Interviewer: The target, a bacterial DUF1902 domain-containing protein, offers a site where greasy side chains lie among charges of both signs. How does an antibody Fv suit both kinds of chemistry?

The target sequence is: MLSKDIRVEAFWDEEAQVWVASSDDVPGLITEADTMEHLMKKLKILIPELLQANGLLDEPGAVDIPIHLLGQWQEVIKTKSRNG

The starting heavy and light chains are: VH: EVQLQESGPSLVKPSQTLSLTCSVTGDSIRILQLSWIRKFPGNKLEYMGYIFGNGAALYHPSLKSRISITRDTSKNQHYLQLSSVTTEDTATYYCANEDFYYWGEGTLVTVSA VL: DIVLTQSPATLSVTPGDSVSLSCRASQSIDDLLHWYQQKSHESPRLLIKYASTLASGIPSRFSGSGSGTDFTLSINSVETEDFGMYFCQQAQQILFTFGGGTKLEIK

Backbone model:
């Protein structure tokens, strides 16, 4: 088990209609997916490989990788005028 | 949107190093990561390797001893080098983005004496 | 390595026919399978992502199904522009692998 949780932030890109994920804890991580489910599946593949490529993980499977995925969605809720 | 274009010599002699360039245009976030794929005669596709957003690379084990994937972010170019080529390396070489949504046009490289 | 076996190797059809192409994985890959079309002298074109999600700009006559080890690409009412090679690709392991392809040709 790594000593610190890996923090991944995901933002919804309205123009591209995808979640875009990045992490300060995983140098070089940037990826996108159409759903959070697919994004998590991609992250499970990419994070171990990138940590190993960066020299931050010695062997795949040697230690579990705790991650914390934070999804952010920003929107304006438009309210309807009441008829007087 | 991303546009990719491979370039390099179309003929390489055995034992030499094959060197290809992929020129990329598009969103700066989406152009840092790239895959190289080749298609052999007979329509077999082989995934060669991947470059991550920070420049680290991952290579197919069968190629690891003779492949190098690098990039120059100031030029928006990615590079493939394959050393000690043989006629079995004759293929069409492609670059493609992370999700394989965008592919280059491909460049045929023939390895022949 | 995850081996993808595509069948049939060649499928001869008349425009207007509906067809199904098979891809079988040597181990479960969940829904992490993509389908590509490649016509002569063109680059591969993504058709279906994650087994069943139609890629942007792809006609609705294409559809995908399956999960685990058995996957199907279906083309409802083949058009003349659909002839060419079709490849599946596993996306579970970053050193991705491709199936051997199915050639869709005019009868």
């Amino acid at each position: 088990m790594l000593s610190k949780d890996i923090r991944v932030e995901a933002f919804w890109d309205e123009e591209a209609q995808v979640w875009v994920a990045s992490s300060d804890d995983v140098p070089g991580l940037i990826t996108e997916a159409d759903t959070m489910e697919h994004l998590m599946k991609k992250l499970k593949i990419l994070i171990p490989e990138l940590l190993q490529a960066n020299g931050l993980l010695d062997e795949p499977g040697a230690v579990d990788i705790p991650i914390h995925l934070l999804g952010q969605w920003q929107e304006v809720i438009k309210t309807k005028s009441r008829n007087g | 949107e991303v546009q990719l274009q491979e370039s390099g010599p179309s003929l390489v002699k055995p034992s030499q190093t094959l060197s290809l360039t992929c020129s990329v245009t598009g969103d700066s976030i989406r152009i840092l990561q790239l895959s190289w794929i080749r298609k052999f005669p007979g329509n077999k596709l082989e995934y060669m390797g991947y470059i991550f957003g920070n420049g680290a690379a991952l290579y197919h084990p069968s190629l690891k001893s003779r492949i190098s994937i690098t990039r120059d972010t100031s030029k928006n170019q990615h590079y493939l080098q394959l050393s000690s080529v043989t006629t079995e390396d004759t293929a069409t070489y492609y670059c493609a983005n992370e999700d394989f949504y965008y592919w280059g046009e491909g460049t045929l490289v023939t390895v022949s004496a | 390595d995850i081996v993808l076996t595509q069948s049939p190797a060649t499928l001869s059809v008349t425009p207007g026919d509906s067809v199904s192409l098979s891809c079988r994985a040597s181990q479960s890959i969940d829904d992490l399978l993509h389908w590509y079309q490649q016509k002569s002298h063109e680059s591969p074109r993504l058709l279906i992502k994650y087994a069943s999600t139609l890629a942007s700009g792809i006609p609705s006559r294409f559809s995908g199904s399956g999960s685990g080890t058995d996957f199907t690409l279906s083309i409802n009412s083949v058009e003349t522009e659909d002839f060419g090679m079709y490849f599946c690709q596993q996306a579970q392991q970053i050193l991705f692998t491709f199936g051997g392809g199915t050639k869709l040709e005019i009868k």

Designer: The structures and outcomes here are all computed, with no measurements behind them. Numbering runs sequentially along each chain. At the start, the heavy chain meets the target's Ile30–Glu32 strand and the preceding loop, while the light chain faces the helix running from His38 through Glu49.

Interviewer: Would heavy-chain Arg30Leu and Ala56Ile, with light-chain Asp31Arg, make the binder better?

Designer: Probably not; it looks far worse, and no reliable pose emerges. The edits remove salt bridges from heavy-chain Arg30 to target Glu32 and from light-chain Asp31 to target Lys41. The new arginine might also repel that lysine, but the edits cannot be judged separately.

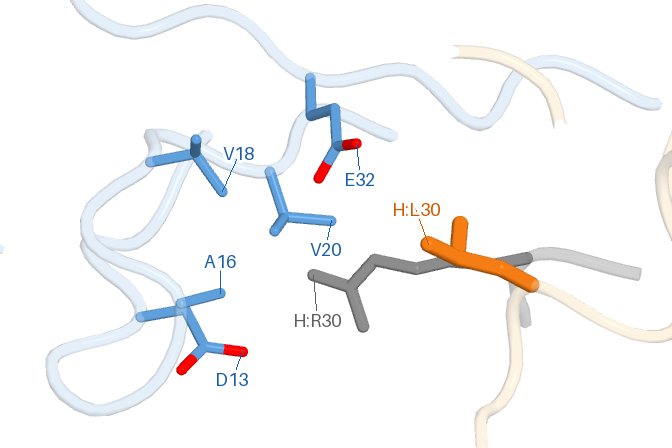
Heavy-chain Arg30Leu is shown near target Val20 and Glu32, with the old side chain gray, the new one orange and target residues blue. In every panel, a dashed line is a polar contact in that particular model; a bond that most other predictions lack is treated as absent in the text.

Interviewer: Is heavy-chain Gly53Ala predicted to improve on the baseline?

Designer: Yes, it is an improvement and becomes the baseline. In CDR-H2, glycine's backbone hydrogen bond to target Gly28 gives way to alanine resting against that residue, while heavy-chain Asn54 loses its packing with target Pro27. The added methyl may fill a small gap.

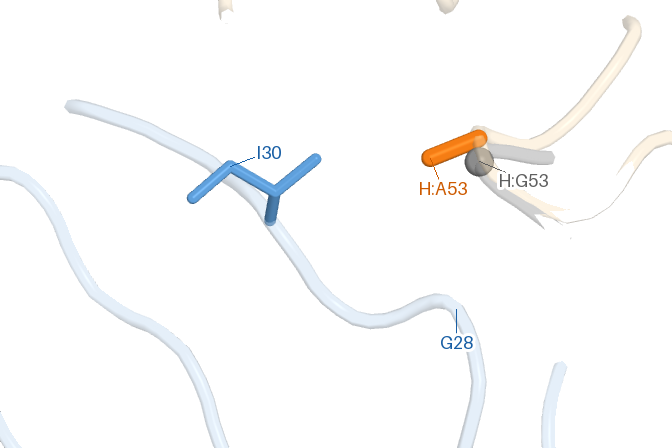
Heavy-chain Gly53Ala is shown with target Gly28 and Ile30.

Interviewer: Do heavy-chain Ile29Val and Arg30Thr impair binding?

Designer: Yes, predicted binding suffers. In CDR-H1, Ile29 lies against target Val20 and Ile30, and Arg30 pairs with target Glu32. Neither replacement keeps a steady contact, presumably because both are too short.

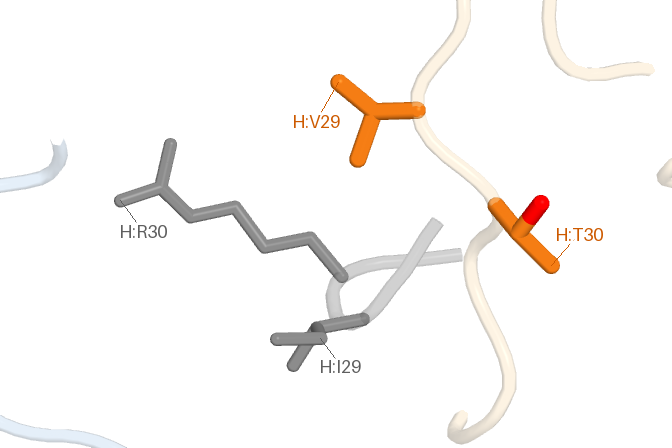
Heavy-chain Ile29Val and Arg30Thr are shown with the old binder overlaid on the new pose and no target residue near enough to draw.

Interviewer: Would heavy-chain Phe52Asp and Glu98Asp change how it binds?

Designer: Yes, it is expected to bind far more weakly, with no dependable pose. Phe52 covers target Glu49 and Leu50, an awkward place for an acid. Glu98, in CDR-H3, hydrogen-bonds to target Thr31 and pairs with Lys42, which a shorter aspartate may not reach. Either edit could be responsible.

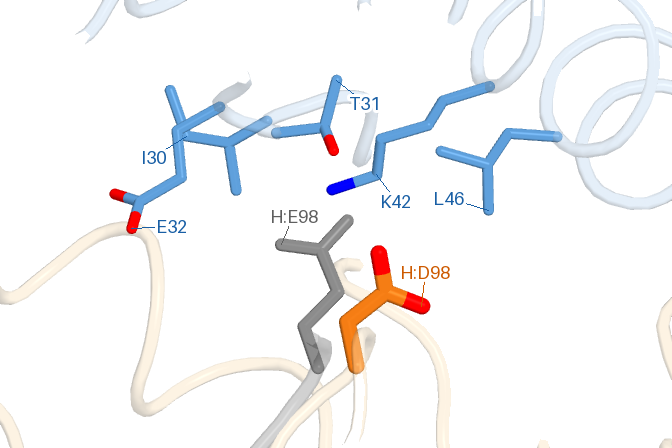
Heavy-chain Glu98Asp is overlaid on the earlier pose, near target Thr31 and Lys42.

Interviewer: Is a variant with light-chain Leu32Lys, Tyr50Ile and Ile94Leu a stronger binder?

Designer: No, it is predicted to be much weaker, and its placement is uncertain. In the baseline, Leu32 touches target Lys41, Tyr50 lies against His38 and Lys41, and Ile94 meets Ile45, Leu46 and Glu49. Putting lysine beside lysine and removing the ring are both plausible costs.

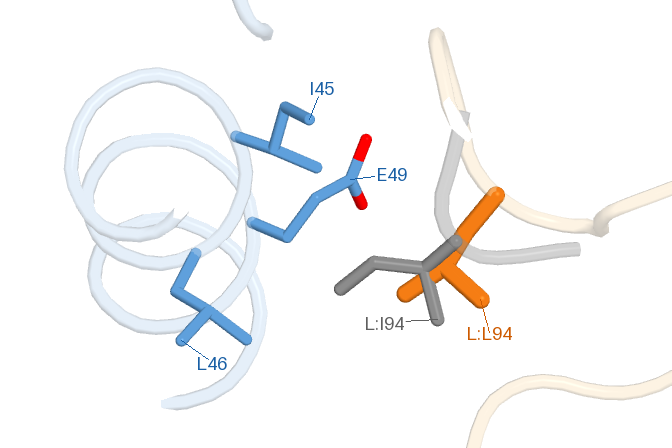
Light-chain Ile94Leu is overlaid on the earlier pose, beside target Ile45, Leu46 and Glu49.

Interviewer: Would heavy-chain Ala56Asn with light-chain Ile94Leu help?

Designer: Probably not; it looks unchanged, so the baseline stays. Where alanine only grazes target Ala53, Asn56 hydrogen-bonds to its backbone and to target Asn54. Leu94 keeps target Ile45 and Glu49 but loses Leu46. The changes may cancel, or the new bonds may merely replace bonds to water.

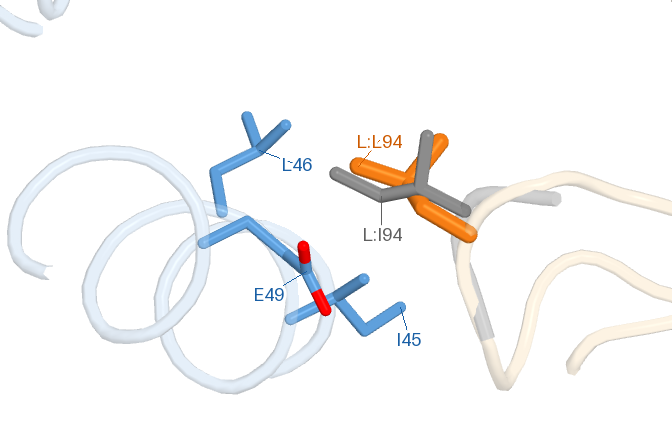
Light-chain Ile94Leu is shown with target Ile45, Leu46 and Glu49.

Interviewer: Do the predictions put heavy-chain Asn54Thr with light-chain Lys49Arg ahead of the baseline?

Designer: No, that is a large step backward. Heavy-chain Asn54 sits against target Gly28 and hydrogen-bonds to the target's own Asn54, whereas threonine only brushes Pro27 and Gly28. Light-chain Ile94 also loses target Ile45. Arg49 preserves the salt bridge to target Asp34, so the threonine seems the likelier cause, though it is not isolated.

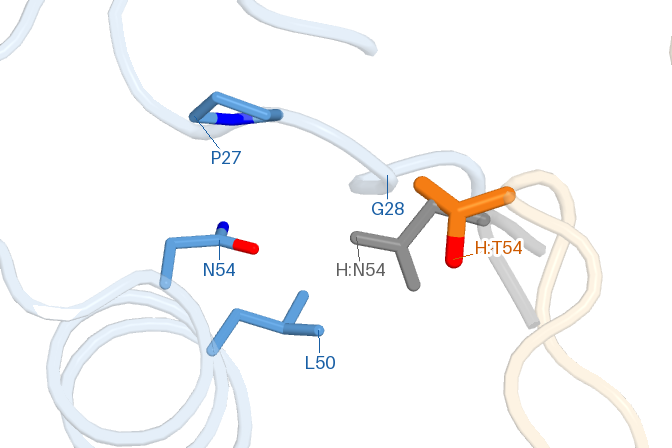
Heavy-chain Asn54Thr is shown with target Pro27, Gly28 and Asn54.

Interviewer: Do light-chain Leu32Tyr, Gln93Lys and Ile94Leu hurt binding?

Designer: No, they improve predicted binding, and all are carried forward. Tyr32 in CDR-L1 keeps leucine's contact with target Lys41 and adds Ile45. Position 93 has no lasting contact either way, and Leu94 retains Glu49 while losing Ile45 and Leu46. The ring's wider coverage of the helix could explain the gain, but credit belongs to the set.

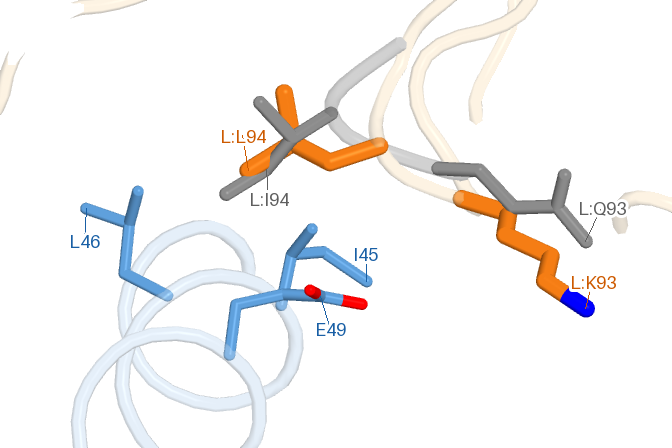
Light-chain Gln93Lys and Ile94Leu are shown near target Ile45, Leu46 and Glu49.

Interviewer: Would light-chain Gln92Lys make any difference?

Designer: Essentially none is predicted, so it is not kept. Glutamine and lysine both just skim target Ile45, suggesting that this CDR-L3 side chain contributes little.

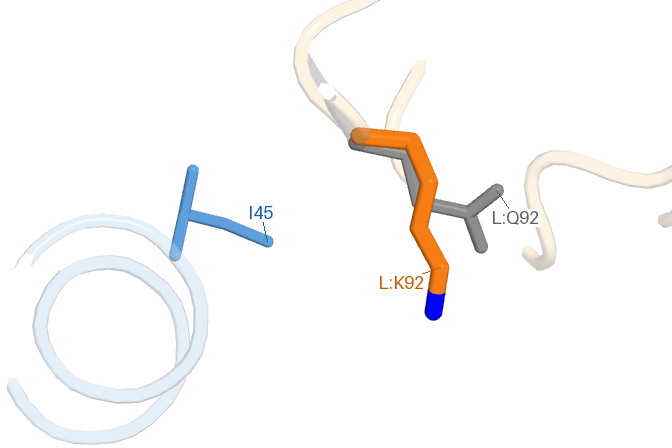
Light-chain Gln92Lys is shown with target Ile45.

Interviewer: Does this round's pair, light-chain Tyr50Asp and Thr53Ile, give a stronger binder?

Designer: No, a far weaker one in the prediction. In CDR-L2, Asp50 still touches target Lys41 but gives up the tyrosine's contact with His38, and Ile53 only grazes that histidine where threonine rests against it. Heavy-chain Ala53 and Asn54 also lose contacts with target Gly28 and Pro27. Uncovering His38 may unsettle the wider fit.

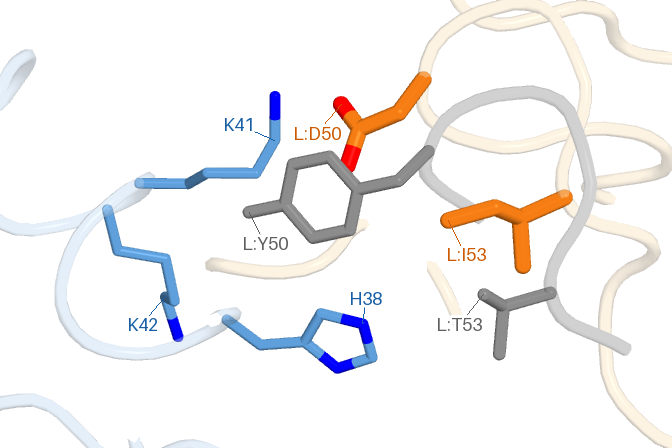
Light-chain Tyr50Asp and Thr53Ile are shown with target His38, Lys41 and Lys42.

Interviewer: Would light-chain Asp31Gly improve things?

Designer: Probably not; it looks much worse. The salt bridge to target Lys41 disappears, and glycine offers no contact in its place. Because this edit comes alone, it is good evidence that the aspartate matters, probably through its charge, although glycine may also loosen the loop.

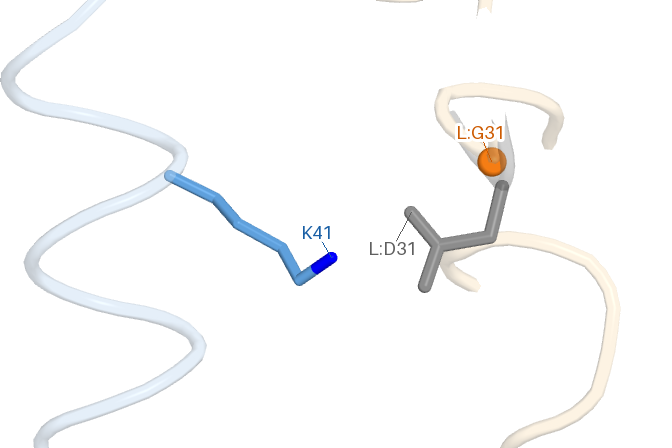
Light-chain Asp31Gly is shown with target Lys41.

Interviewer: Are heavy-chain Ala56Leu and light-chain Ala91Trp predicted to beat the baseline?

Designer: Yes, and both join it. Each alanine scarcely reaches the target. Leu56 now lies against target Ala53 and Asn54, while Trp91 spreads across Lys42, Ile45 and Leu46. Light-chain Leu94 gains target Leu46 and a backbone hydrogen bond to Glu49, although heavy-chain Ala53 and Glu98 lose some packing. Filling spare room with large nonpolar groups plausibly helps, but each edit's share is unknown.

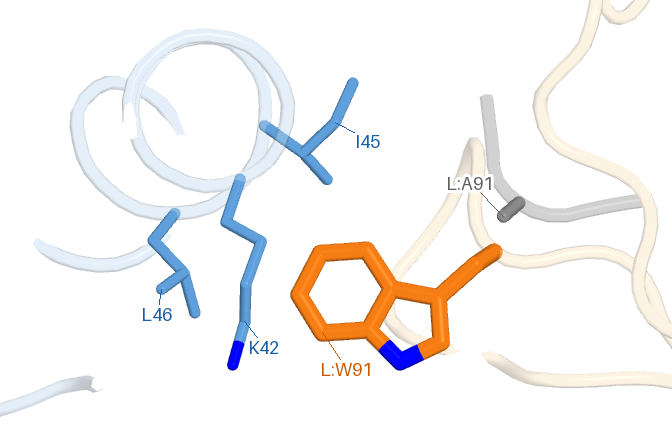
Light-chain Ala91Trp is shown with target Lys42, Ile45 and Leu46.

Interviewer: Do heavy-chain Ile31Tyr and light-chain Gln92Lys weaken binding?

Designer: No, predicted binding is left intact, and the baseline stands. Neither isoleucine nor tyrosine at 31 holds a target contact, and Lys92 remains marginal beside target Ile45. Heavy-chain Glu98 gains packing with target Lys42, to no evident benefit.

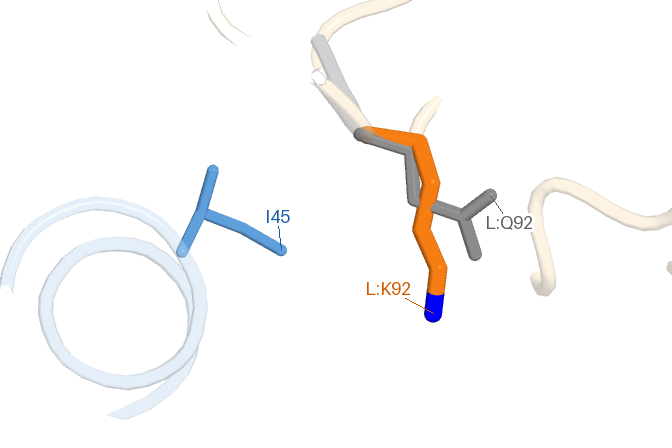
Light-chain Gln92Lys is shown beside target Ile45.

Interviewer: Would light-chain Thr53Asp with Gln92Lys alter binding?

Designer: Not appreciably in the prediction, so neither is adopted. Asp53 turns a faint touch on target His38 into a hydrogen bond, while position 92 still only brushes Ile45 and Glu49. The bond may just repay the cost of taking water from the aspartate.

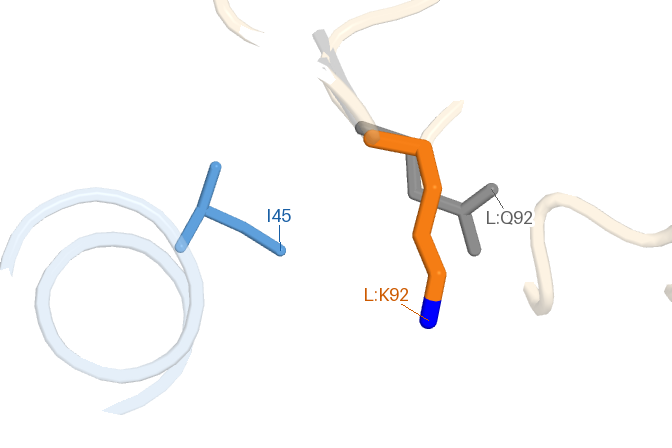
Light-chain Gln92Lys is shown near target Ile45.

Interviewer: Is the variant with light-chain Lys49Asn and Gln92Asp stronger?

Designer: No, it is modelled as weaker. Framework residue Lys49 forms a salt bridge with target Asp34 that asparagine cannot replace. Asp92 stays peripheral, light-chain Trp91 loses target Leu46, and heavy-chain Glu98 regains packing with Thr31. The missing bridge is a likely cost, though an acid near target Glu49 could contribute.

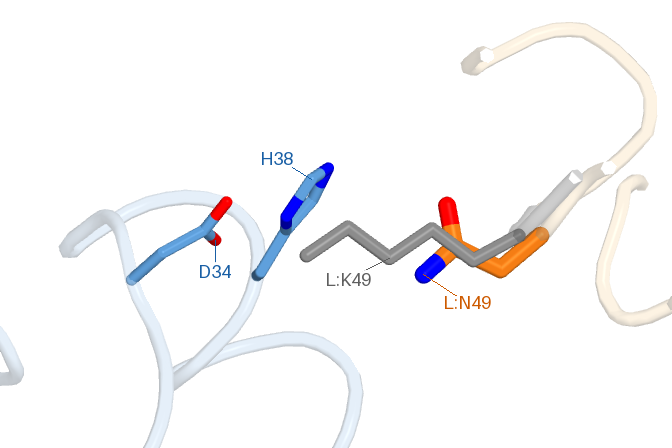
Light-chain Lys49Asn is shown with target Asp34 and His38.

Interviewer: Which design comes out best overall?

Designer: The one carrying heavy-chain Gly53Ala and Ala56Leu with light-chain Leu32Tyr, Ala91Trp, Gln93Lys and Ile94Leu. It is predicted to be far better than the start, with a confidently modelled interface.

Its sequences are: VH: EVQLQESGPSLVKPSQTLSLTCSVTGDSIRILQLSWIRKFPGNKLEYMGYIFANGLALYHPSLKSRISITRDTSKNQHYLQLSSVTTEDTATYYCANEDFYYWGEGTLVTVSA VL: DIVLTQSPATLSVTPGDSVSLSCRASQSIDDYLHWYQQKSHESPRLLIKYASTLASGIPSRFSGSGSGTDFTLSINSVETEDFGMYFCQQWQKLLFTFGGGTKLEIK

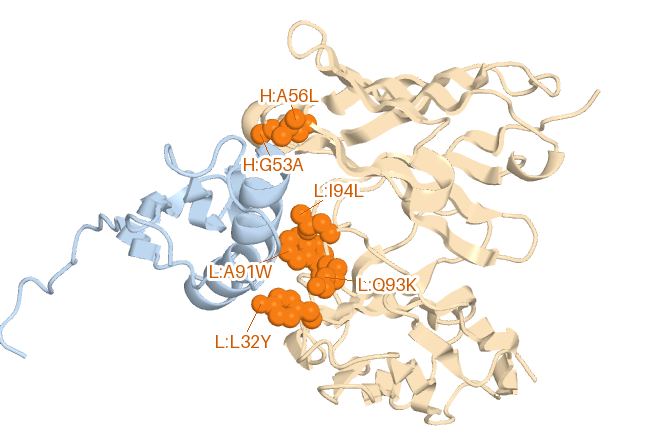
The whole final complex is shown with the target pale blue, the binder pale orange and side chains that differ from the start as orange spheres.

Interviewer: What does this target want from a binder?

Designer: The predictions favor broad side chains along its helix: light-chain Tyr32, Tyr50 and Trp91, with Leu94, covering the stretch from His38 to Glu49. On the heavy chain they favor a small alanine at 53, Asn54 for hydrogen bonds, and nonpolar Ile29, Phe52 and Leu56 against target Ile30, Leu50 and Ala53, respectively.

They also favor keeping charges paired: light-chain Asp31 with target Lys41, light-chain Lys49 with Asp34, heavy-chain Arg30 with Glu32, and heavy-chain Glu98 with Lys42. Only Ala53 and Asp31 among these binder residues have support from single edits.

Avoid shortening those charged side chains, removing the rings or placing positive charge beside target Lys41. Expect little from extra peripheral hydrogen bonds, or from side chains that hardly reach the target.